Our target was a DUF2171 domain-containing protein from Hyphomicrobiales, or possibly a single domain of it. Its site combined one face of a helix with neighbouring strands and loops.

Here is the target sequence: MASASQIREHMDVISSDKKTVGKVDHMEGTDKIKLTKQSSPDGQHHHFIPMSWVDHVDQHVHLNKSGADVTLHWQHGRQ

And here is the antibody Fv we began with: VH: QVQLVQSGAEVKKPGASVKVSCKAFGYTFTEYAIHWVRQAPGQGLEWVGWIYAGDGDTNYAQKFQGRVTMTRDTSISTAYMELSRLRSDDTAVYYCARNRLSLYAFDIWGQGTMVTVSS VL: DIQMTQSPSSVSASVGDRVTIACRASESLSVFVNWYQQRPGKAPQLLIYADTILQSGVPSRFSGSGSGTDFTLTINSLQPEDFATYYCQQVRRGPWTFGGGTKLEIK

Predicted structure:
Amino acid sequence: MASASQIREHMDVISSDKKTVGKVDHMEGTDKIKLTKQSSPDGQHHHFIPMSWVDHVDQHVHLNKSGADVTLHWQHGRQ
Amino acid sequence: QVQLVQSGAEVKKPGASVKVSCKAFGYTFTEYAIHWVRQAPGQGLEWVGWIYAGDGDTNYAQKFQGRVTMTRDTSISTAYMELSRLRSDDTAVYYCARNRLSLYAFDIWGQGTMVTVSS
Amino acid sequence: DIQMTQSPSSVSASVGDRVTIACRASESLSVFVNWYQQRPGKAPQLLIYADTILQSGVPSRFSGSGSGTDFTLTINSLQPEDFATYYCQQVRRGPWTFGGGTKLEIK
């Protein structure tokens, strides 16, 4: 089980089907990863993904969700 | 039924401005962004910009910076696009379309508003 | 700006055929490609979003695939109502550019 302390700024976030879905901005508490604004299509708002989607961490954050699943369910900063 | 209904066709002279409206029905207007996309006769689709209906935040394509203004009135669930200093190559059908936040796809489109700019 | 190069610009095919439309991005896109159908005289309609997900109500003969810079829309068993122009769109970052379109003509 990956821990929040392994998640660092600028790490790429990689889906289970090997698509880059964004870069880490920072941890929001211990349970959400905040992605950079540049990772969002609108360039103006952050998206958030739960730590529960993290499969493992090396130089990248690897998710147990496909790229499509991430975009279906990630949280917009205005939500 | 969820729908977007746009104002009627406009004929304008070069140098004038046009303001197109887009009224939302059947959903919570303030939870979505409204995008504007235009299509010149016989041409493809061109993204103009968006407005978030909730707070009025906007983003415009660079090509339209300084000529386009997008606004909304949440009391009547209506978005507006105003284009100024019109020229003949602004002749197009202007569509509004919504996107649900986080999905970034245009799932509902208005019927289009023809804007003709001619001398 | 991210350019979307769509090919072919037009295609003529028969009912029952399989048709594939390609879209190439000027830089790597992850899950940020949508596909739209536009029938003559009508507004575009969403077919596929997030590269591969069918919009509600879209027939299963439509499918999307791709990754990186190369994306495809496939129509299996073409029907007469599929006569339309098809557009890809990137939403990786603004401006949210469309491909030039592919006009599909049914013989």
């Amino acid at each position: 089980m990956a821990s929040a302390s392994q998640i660092r700024e600028h790490m790429d976030v990689i889906s289970s089907d090997k698509k880059t879905v964004g870069k880490v901005d920072h941890m929001e508490g211990t349970d959400k990863i905040k992605l950079t604004k540049q990772s969002s299509p609108d360039g103006q708002h952050h998206h958030f993904i739960p730590m529960s989607w993290v499969d493992h961490v090396d130089q990248h954050v690897h998710l147990n969700k496909s790229g499509a699943d991430v975009t279906l369910h990630w949280q917009h900063g205005r939500q | 039924q969820v729908q977007l209904v746009q104002s009627g066709a406009e004929v304008k002279k070069p140098g004038a401005s046009v303001k197109v409206s887009c009224k939302a029905f059947g959903y919570t207007f303030t939870e979505y962004a409204i995008h504007w996309v235009r299509q010149a006769p016989g041409q493809g689709l061109e993204w103009v910009g968006w407005i978030y209906a909730g707070d009025g935040d906007t983003n415009y394509a660079q090509k339209f910076q300084g000529r386009v203004t997008m606004t909304r009135d949440t009391s009547i669930s209506t978005a507006y696009m105003e284009l100024s200093r019109l020229r003949s190559d602004d002749t197009a059908v202007y569509y509004c379309a919504r996107n649900r936040l986080s999905l970034y796809a245009f799932d509902i489109w208005g019927q289009g508003t023809m804007v003709t700019v001619s001398s | 700006d991210i350019q979307m190069t769509q090919s072919p610009s037009s295609v003529s095919a028969s009912v029952g055929d399989r048709v594939t439309i390609a879209c190439r991005a000027s830089e790597s896109l992850s899950v940020f490609v949508n596909w739209y159908q536009q029938r003559p005289g009508k507004a575009p309609q969403l077919l596929i979003y997030a590269d591969t997900i069918l919009q509600s109500g879209v027939p299963s003969r439509f499918s999307g695939s791709g990754s990186g810079t190369d994306f495809t829309l496939t129509i299996n068993s073409l029907q007469p109502e599929d006569f339309a122009t098809y557009y890809c769109q990137q939403v990786r970052r603004g401006p949210w550019t469309f491909g030039g379109g592919t006009k599909l003509e049914i013989k």

All structures and binding effects here were computed, so please take them as predictions, not experimental findings. Numbering runs sequentially along each chain. I will call antibody residues heavy or light; all others are the target's.

At the outset, the light chain lay against the helix at A68, T71 and L72. Heavy Y104 and light W96 met the loop at P41 and D42, while heavy D55 and heavy D57 formed salt bridges with R78. At each step, a script mutated the best design so far, the incumbent.

## Step 1: Light position 94

In the light G94->E variant, predicted recognition of the target was poorer than in the incumbent, so we kept the starting design. This CDR-L3 glycine had only grazed P41. With glutamate, the antibody could not be placed reliably, leaving no contacts to explain the loss.

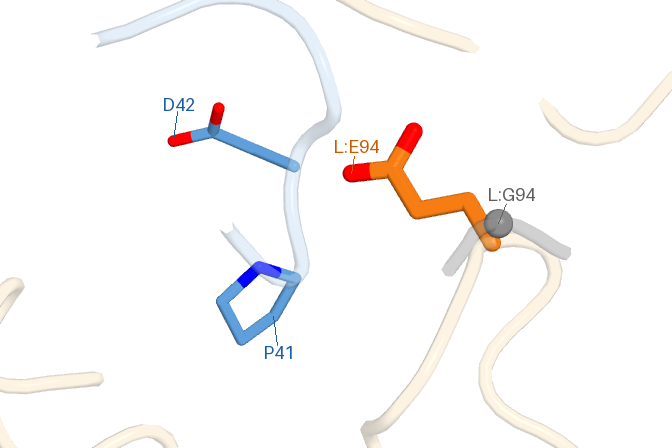
Light G94->E is shown near P41 and D42, with the old residue gray, the new one orange and the target's residues blue. These views use one predicted model apiece and draw its polar contacts as dashes; the text goes by what most predictions agree on, which may be fewer bonds.

## Step 2: Along CDR-H3

The modelled interaction of the heavy S102->P + heavy L103->T + heavy A105->D variant gained strength, making it the new incumbent. Proline kept serine's backbone hydrogen bond to W74 and added packing against it. Threonine still met L72, and aspartate, like alanine, made no lasting contact. Heavy Y104 lost its hydrogen bond to D42. Proline may also have stiffened the loop, but the credit belonged to the set.

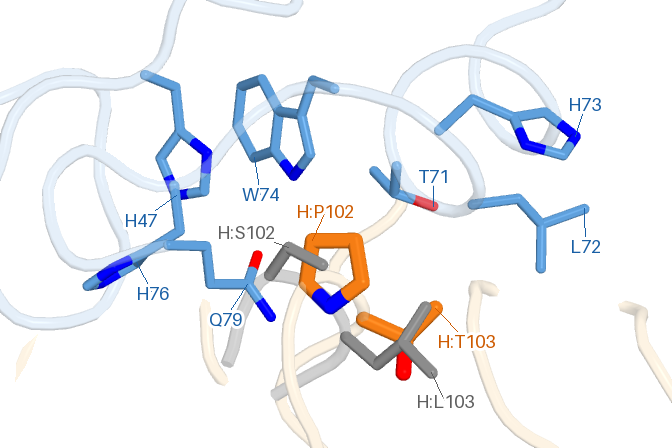
Heavy S102->P + heavy L103->T appear beside L72 and W74.

## Step 3: CDR-H3 and the light loops

Heavy Y104->F + light S30->T + light V31->A + light R92->P, against the incumbent, was predicted to be much weaker and was dropped. No dependable pose emerged. Phenylalanine lacked the hydroxyl of a tyrosine that had hydrogen-bonded to H47 and H76, which was one plausible cost. The light mutations also put contacts with T20, Q38 and the helix at risk.

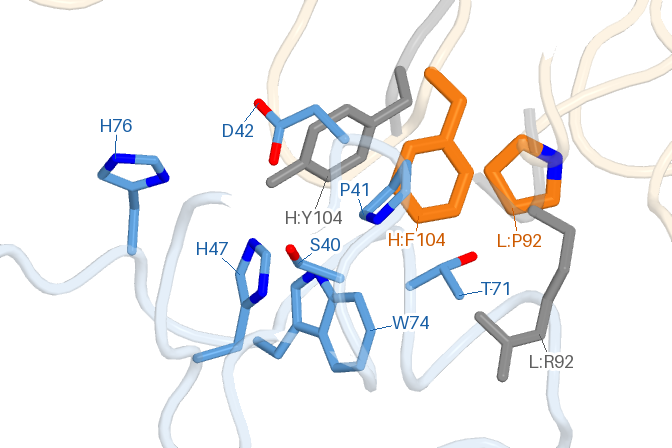
Heavy Y104->F + light R92->P are drawn with P41, H47 and H76.

## Step 4: Around the helix

Given heavy P102->Y + light V31->Y + light Y49->V + light R93->F, the model expected greatly diminished binding, and the incumbent stayed. The old residues had met W74, the helix and, faintly, P41. The new aromatic rings may have crowded the interface while valine withdrew packing from L72, but the pose was too uncertain to tell.

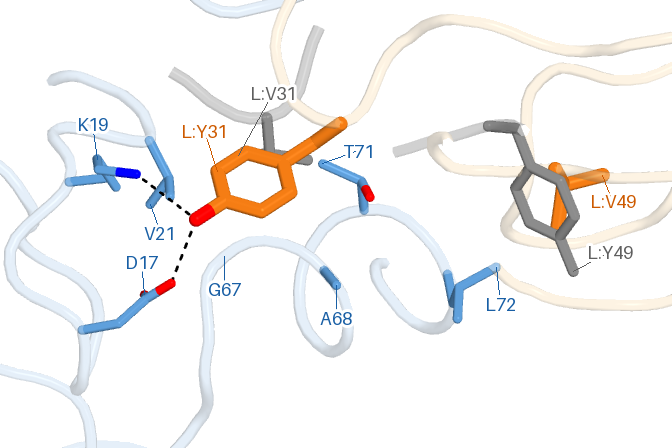
Light V31->Y + light Y49->V appear with K19, T71 and L72.

## Step 5: Heavy position 102

In the heavy P102->H variant, computed recognition was poorer than in the incumbent, so proline remained. Histidine preserved the backbone hydrogen bond to W74 but packed against L72 instead. Heavy Y104 also traded its hydrogen bond to H47 for one to D42. Keeping the backbone bond was apparently not enough; proline's compact ring may have fitted W74 better.

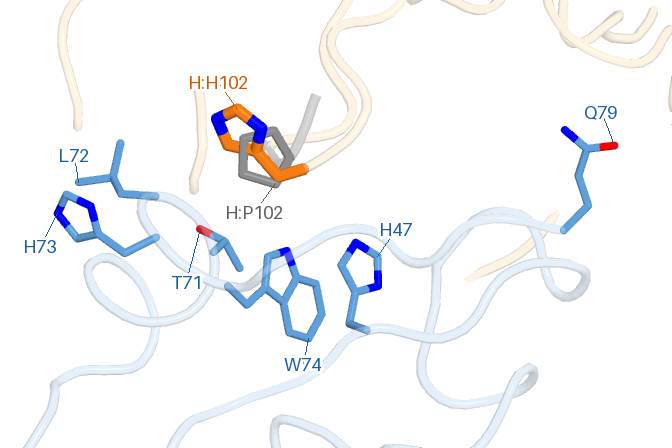
Heavy P102->H is shown with H47, L72 and W74.

## Step 6: Aromatic positions in both chains

The predicted interaction of the heavy W50->S + light V31->H + light F32->V + light W96->I variant lost strength against the incumbent, and we discarded it. The antibody shifted. Serine hydrogen-bonded to Q44 and the D42 backbone in place of tryptophan's packing, histidine reached L72, and isoleucine stayed on P41. However, light F32's packing against P41 and W74 vanished, as did the contacts of heavy P102 and heavy T103. The new bonds seemingly could not repay that loss.

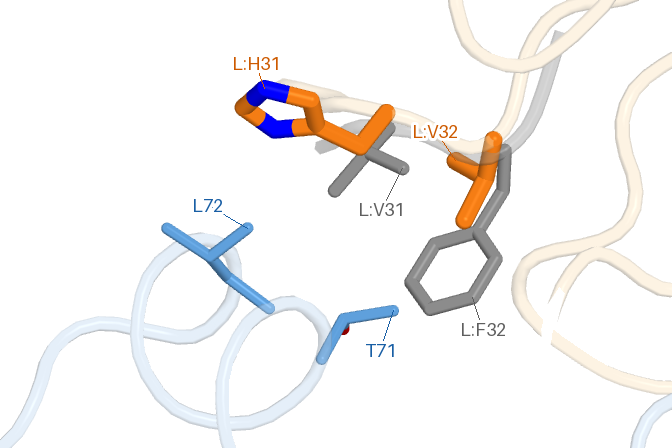
Light V31->H + light F32->V appear near T71 and L72, with the old binder superimposed on the new pose.

## Step 7: Two heavy tyrosines and CDR-L3

Heavy Y52->V + heavy Y104->N + light V91->I + light G94->S, versus the incumbent, came out far weaker in prediction and was set aside. Between them, the tyrosines had covered P41, D42, H45, H47, H76 and R78, whereas the light residues only brushed P41. Losing both rings probably mattered, although there was no trustworthy pose to inspect.

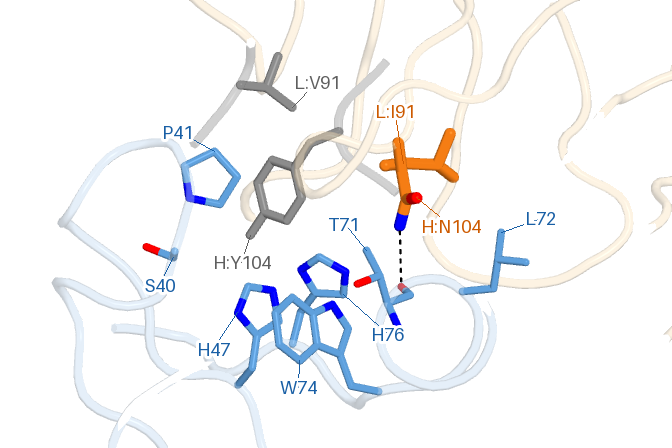
Heavy Y104->N + light V91->I are shown with P41, H47 and H76.

## Step 8: Light position 94 revisited

Given light G94->E, the model expected greatly improved binding, and this variant became the incumbent. Where glycine had skimmed P41, glutamate packed against D42. Both are acidic, so I would suspect shape rather than charge. You will remember that this mutation lost in step 1. Only the CDR-H3 mutations of step 2 separated the two attempts, so its effect depended on the other chain, though the contacts did not reveal how.

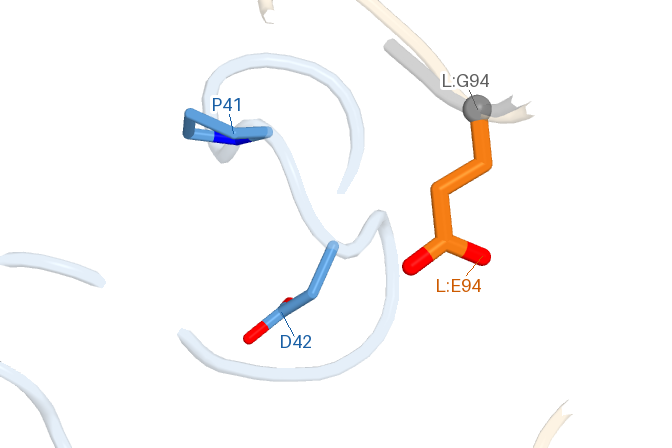
Light G94->E is drawn beside P41 and D42.

## Step 9: Light position 53

In the light I53->V variant, predicted recognition was about equal to that of the incumbent, which we kept. Isoleucine in CDR-L2 had rested on A68 and L72, and the shorter valine scarcely reached them. Contacts elsewhere came and went, so this packing was apparently dispensable or readily compensated.

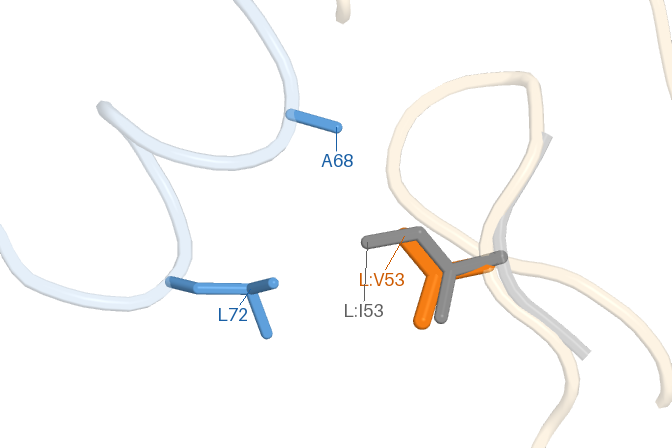
Light I53->V appears opposite A68 and L72.

## Step 10: Alanine in CDR-H3

The computed interaction of the heavy P102->A variant lost much of the incumbent's strength, and proline stayed. No convincing pose was found. Alanine may have given up both the packing on W74 and proline's restraint on the loop. Yet the original serine had supported a pose, so the size of the loss remained unexplained.

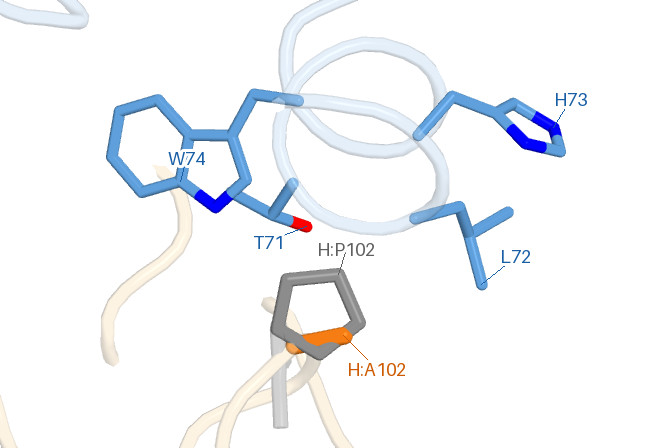
Heavy P102->A is shown near L72 and W74, with the variant overlaid on the earlier pose.

## Step 11: CDR-H2 and the light chain

Heavy D55->I + light I53->V + light V91->I + light R92->K, against the incumbent, was predicted to be stronger and took its place. Heavy I55 exchanged a salt bridge with R78 for packing, which arginine's long side chain can also offer. Heavy D57 regained its own bridge to R78, and heavy Y52 gained contacts with D42 and H45. The longer light I91 now packed against P41, while light K92 lost arginine's hydrogen bond to the Q38 backbone and light V53 eased off the helix. The isoleucines were plausible contributors, but neither was tested alone.

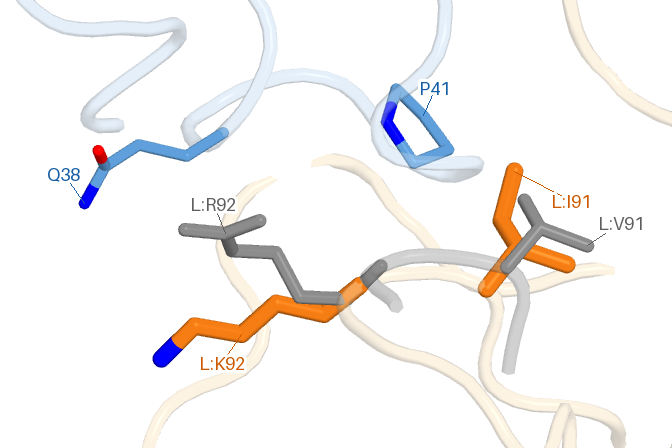
Light R92->K + light V91->I appear with Q38 and P41.

## Step 12: Heavy 57 and two light aromatics

Given heavy D57->Q + light F32->K + light Y49->I, the model expected sharply diminished binding, so the incumbent stood. Neutral glutamine could not preserve the salt bridge to R78, lysine put a charge where a ring had met P41, and isoleucine replaced the ring on L72. Any of these might have hurt; the pose was unresolved.

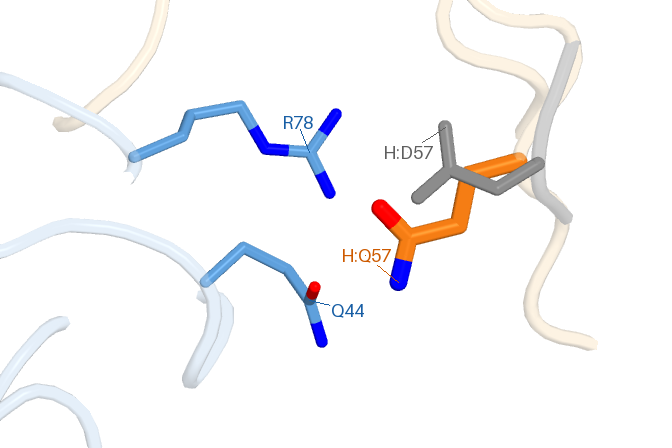
Heavy D57->Q is drawn with Q44 and R78, with the variant placed on the earlier pose.

## Step 13: Histidine revisited

In the heavy P102->H variant, predicted recognition was far poorer than in the incumbent, and we again kept proline. Histidine retained the contacts with W74 and added others with L72 and H73. Farther away, however, heavy I55 and heavy D57 both let go of R78. Accommodating the larger ring may have enriched one patch at another's expense.

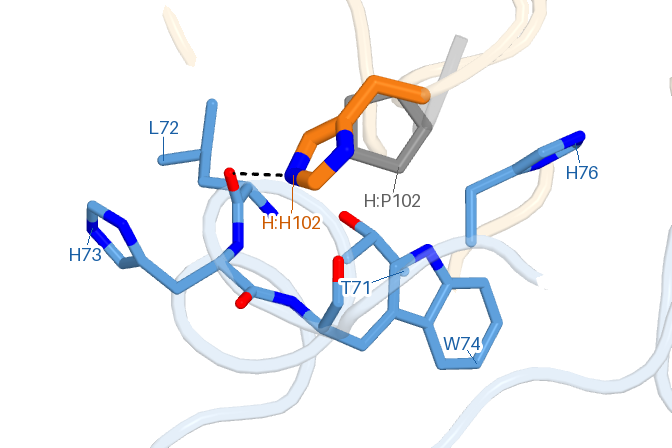
Heavy P102->H appears among L72, H73 and W74.

## Step 14: CDR-H2 with light 49 and 94

The modelled interaction of the heavy Y52->L + heavy I55->L + light Y49->V + light E94->R variant lost strength against the incumbent and was not carried forward. Arginine kept glutamate's packing on D42 and added hydrogen bonds to its backbone and to Q44. Heavy L55 still met R78. But heavy L52 barely reached H45, and light V49 barely reached L72, so losing the tyrosines may have outweighed the gains.

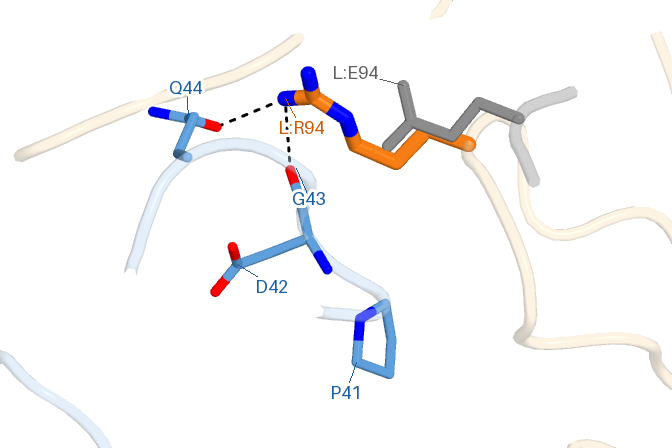
Light E94->R is shown beside D42 and Q44.

## Step 15: Light position 92

Light K92->R, versus the incumbent, was roughly equivalent in prediction, so lysine stayed. Lysine had grazed S40 and P41; arginine grazed Q38 and P41 without recovering its earlier hydrogen bond. Either basic residue seemed acceptable at this edge.

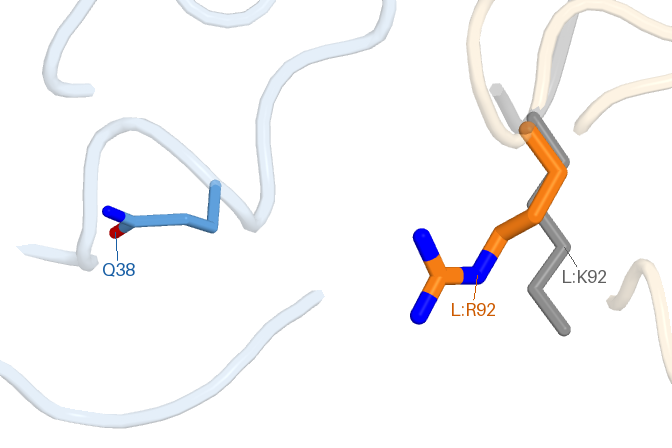
Light K92->R is drawn near Q38.

## Step 16: Light framework and CDR-L3

Given light Y49->W + light E94->I + light W96->I, the model expected much diminished binding, and we retained the incumbent. Light W96 had hydrogen-bonded to the P41 backbone and, with light E94, packed against D42. Isoleucine's side chain cannot donate that bond, and a bulkier ring may have crowded L72. Without a reliable pose, these remained guesses.

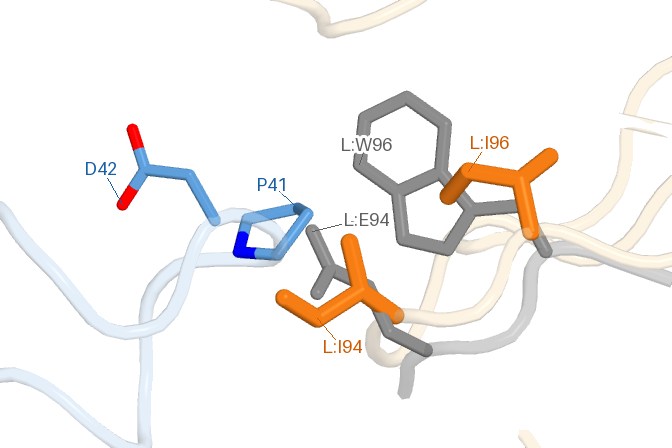
Light E94->I + light W96->I appear with P41 and D42.

## Step 17: Relocating tryptophans

In the heavy W50->S + heavy D57->W + light F32->W + light E94->H variant, computed recognition was far poorer than in the incumbent, which stayed. The old residues had engaged Q44, R78, P41 and D42, respectively, and the variant had no well-defined placement. Removing the salt bridge and adding bulk beside P41 were both possible causes.

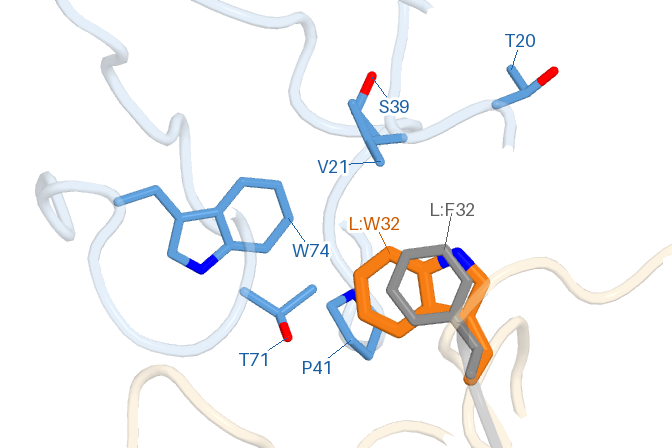
Light F32->W is shown with P41, T71 and W74.

## Step 18: Heavy 104 and the light CDRs

The predicted interaction of the heavy Y104->R + light S30->W + light A50->Y + light R93->K variant lost a great deal of strength against the incumbent and was rejected. The antibody adopted a different pose. Heavy R104 bonded to the backbone of T71, L72 and W74, away from tyrosine's place by P41 and H47. Light position 30 moved from T20 to H45 and H76, light position 50 moved from A68 to P41, and light K93 made no stable contact. These side chains may not have fitted the original arrangement.

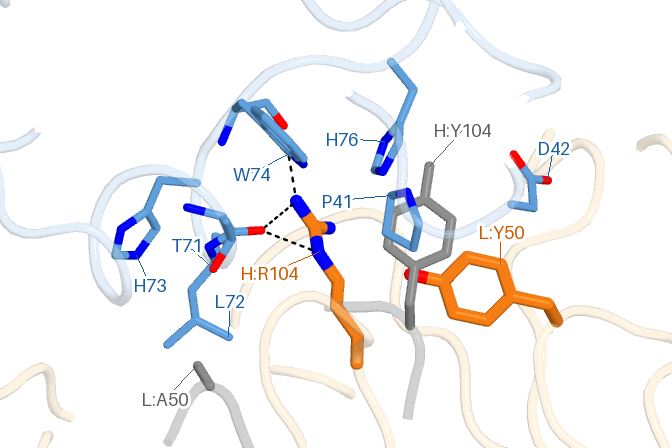
Heavy Y104->R + light A50->Y appear with P41, T71, L72 and W74.

## What the target wanted

The best design was that of step 11, predicted to bind far better than the start, with a confidently modelled interface. It combined the mutations of steps 2, 8 and 11.

Here is its sequence: VH: QVQLVQSGAEVKKPGASVKVSCKAFGYTFTEYAIHWVRQAPGQGLEWVGWIYAGIGDTNYAQKFQGRVTMTRDTSISTAYMELSRLRSDDTAVYYCARNRLPTYDFDIWGQGTMVTVSS VL: DIQMTQSPSSVSASVGDRVTIACRASESLSVFVNWYQQRPGKAPQLLIYADTVLQSGVPSRFSGSGSGTDFTLTINSLQPEDFATYYCQQIKREPWTFGGGTKLEIK

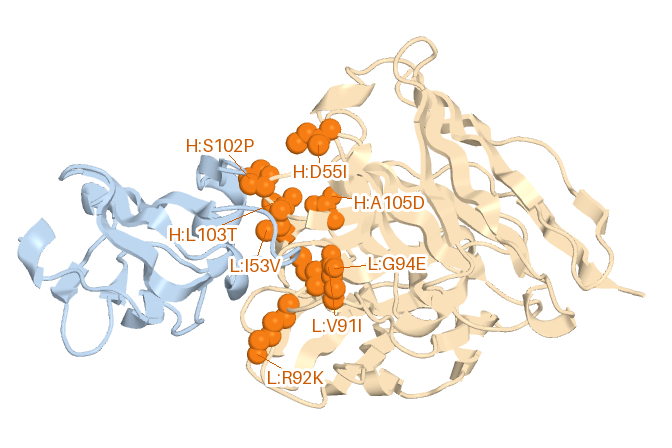
The whole final complex shows the target in pale blue, the binder in pale orange and the side chains changed from the start as orange spheres.

So what did the predictions favor? Around P41 and D42, they favored close packing from heavy Y104, light F32, light I91, light E94 and light W96. Rings able to hydrogen-bond suited this region: heavy Y104 reached H45 and H47, heavy Y52 reached D42, and light W96 reached the P41 backbone. At W74, they favored proline at heavy 102, and at R78, an acid at heavy 57 beside a nonpolar heavy 55. Heavy T103, light V31, light Y49 and light A50 covered the helix, while light D51 paired with K19.

Single mutations most clearly supported heavy P102 and light E94, the latter only after CDR-H3 had changed. Light 53 and light 92 tolerated conservative swaps; the other preferences rested on contacts or grouped mutations. The predictions argued against histidine or alanine at heavy 102, against sets that stripped away interface aromatics, and against gaining local contacts at the cost of established ones elsewhere.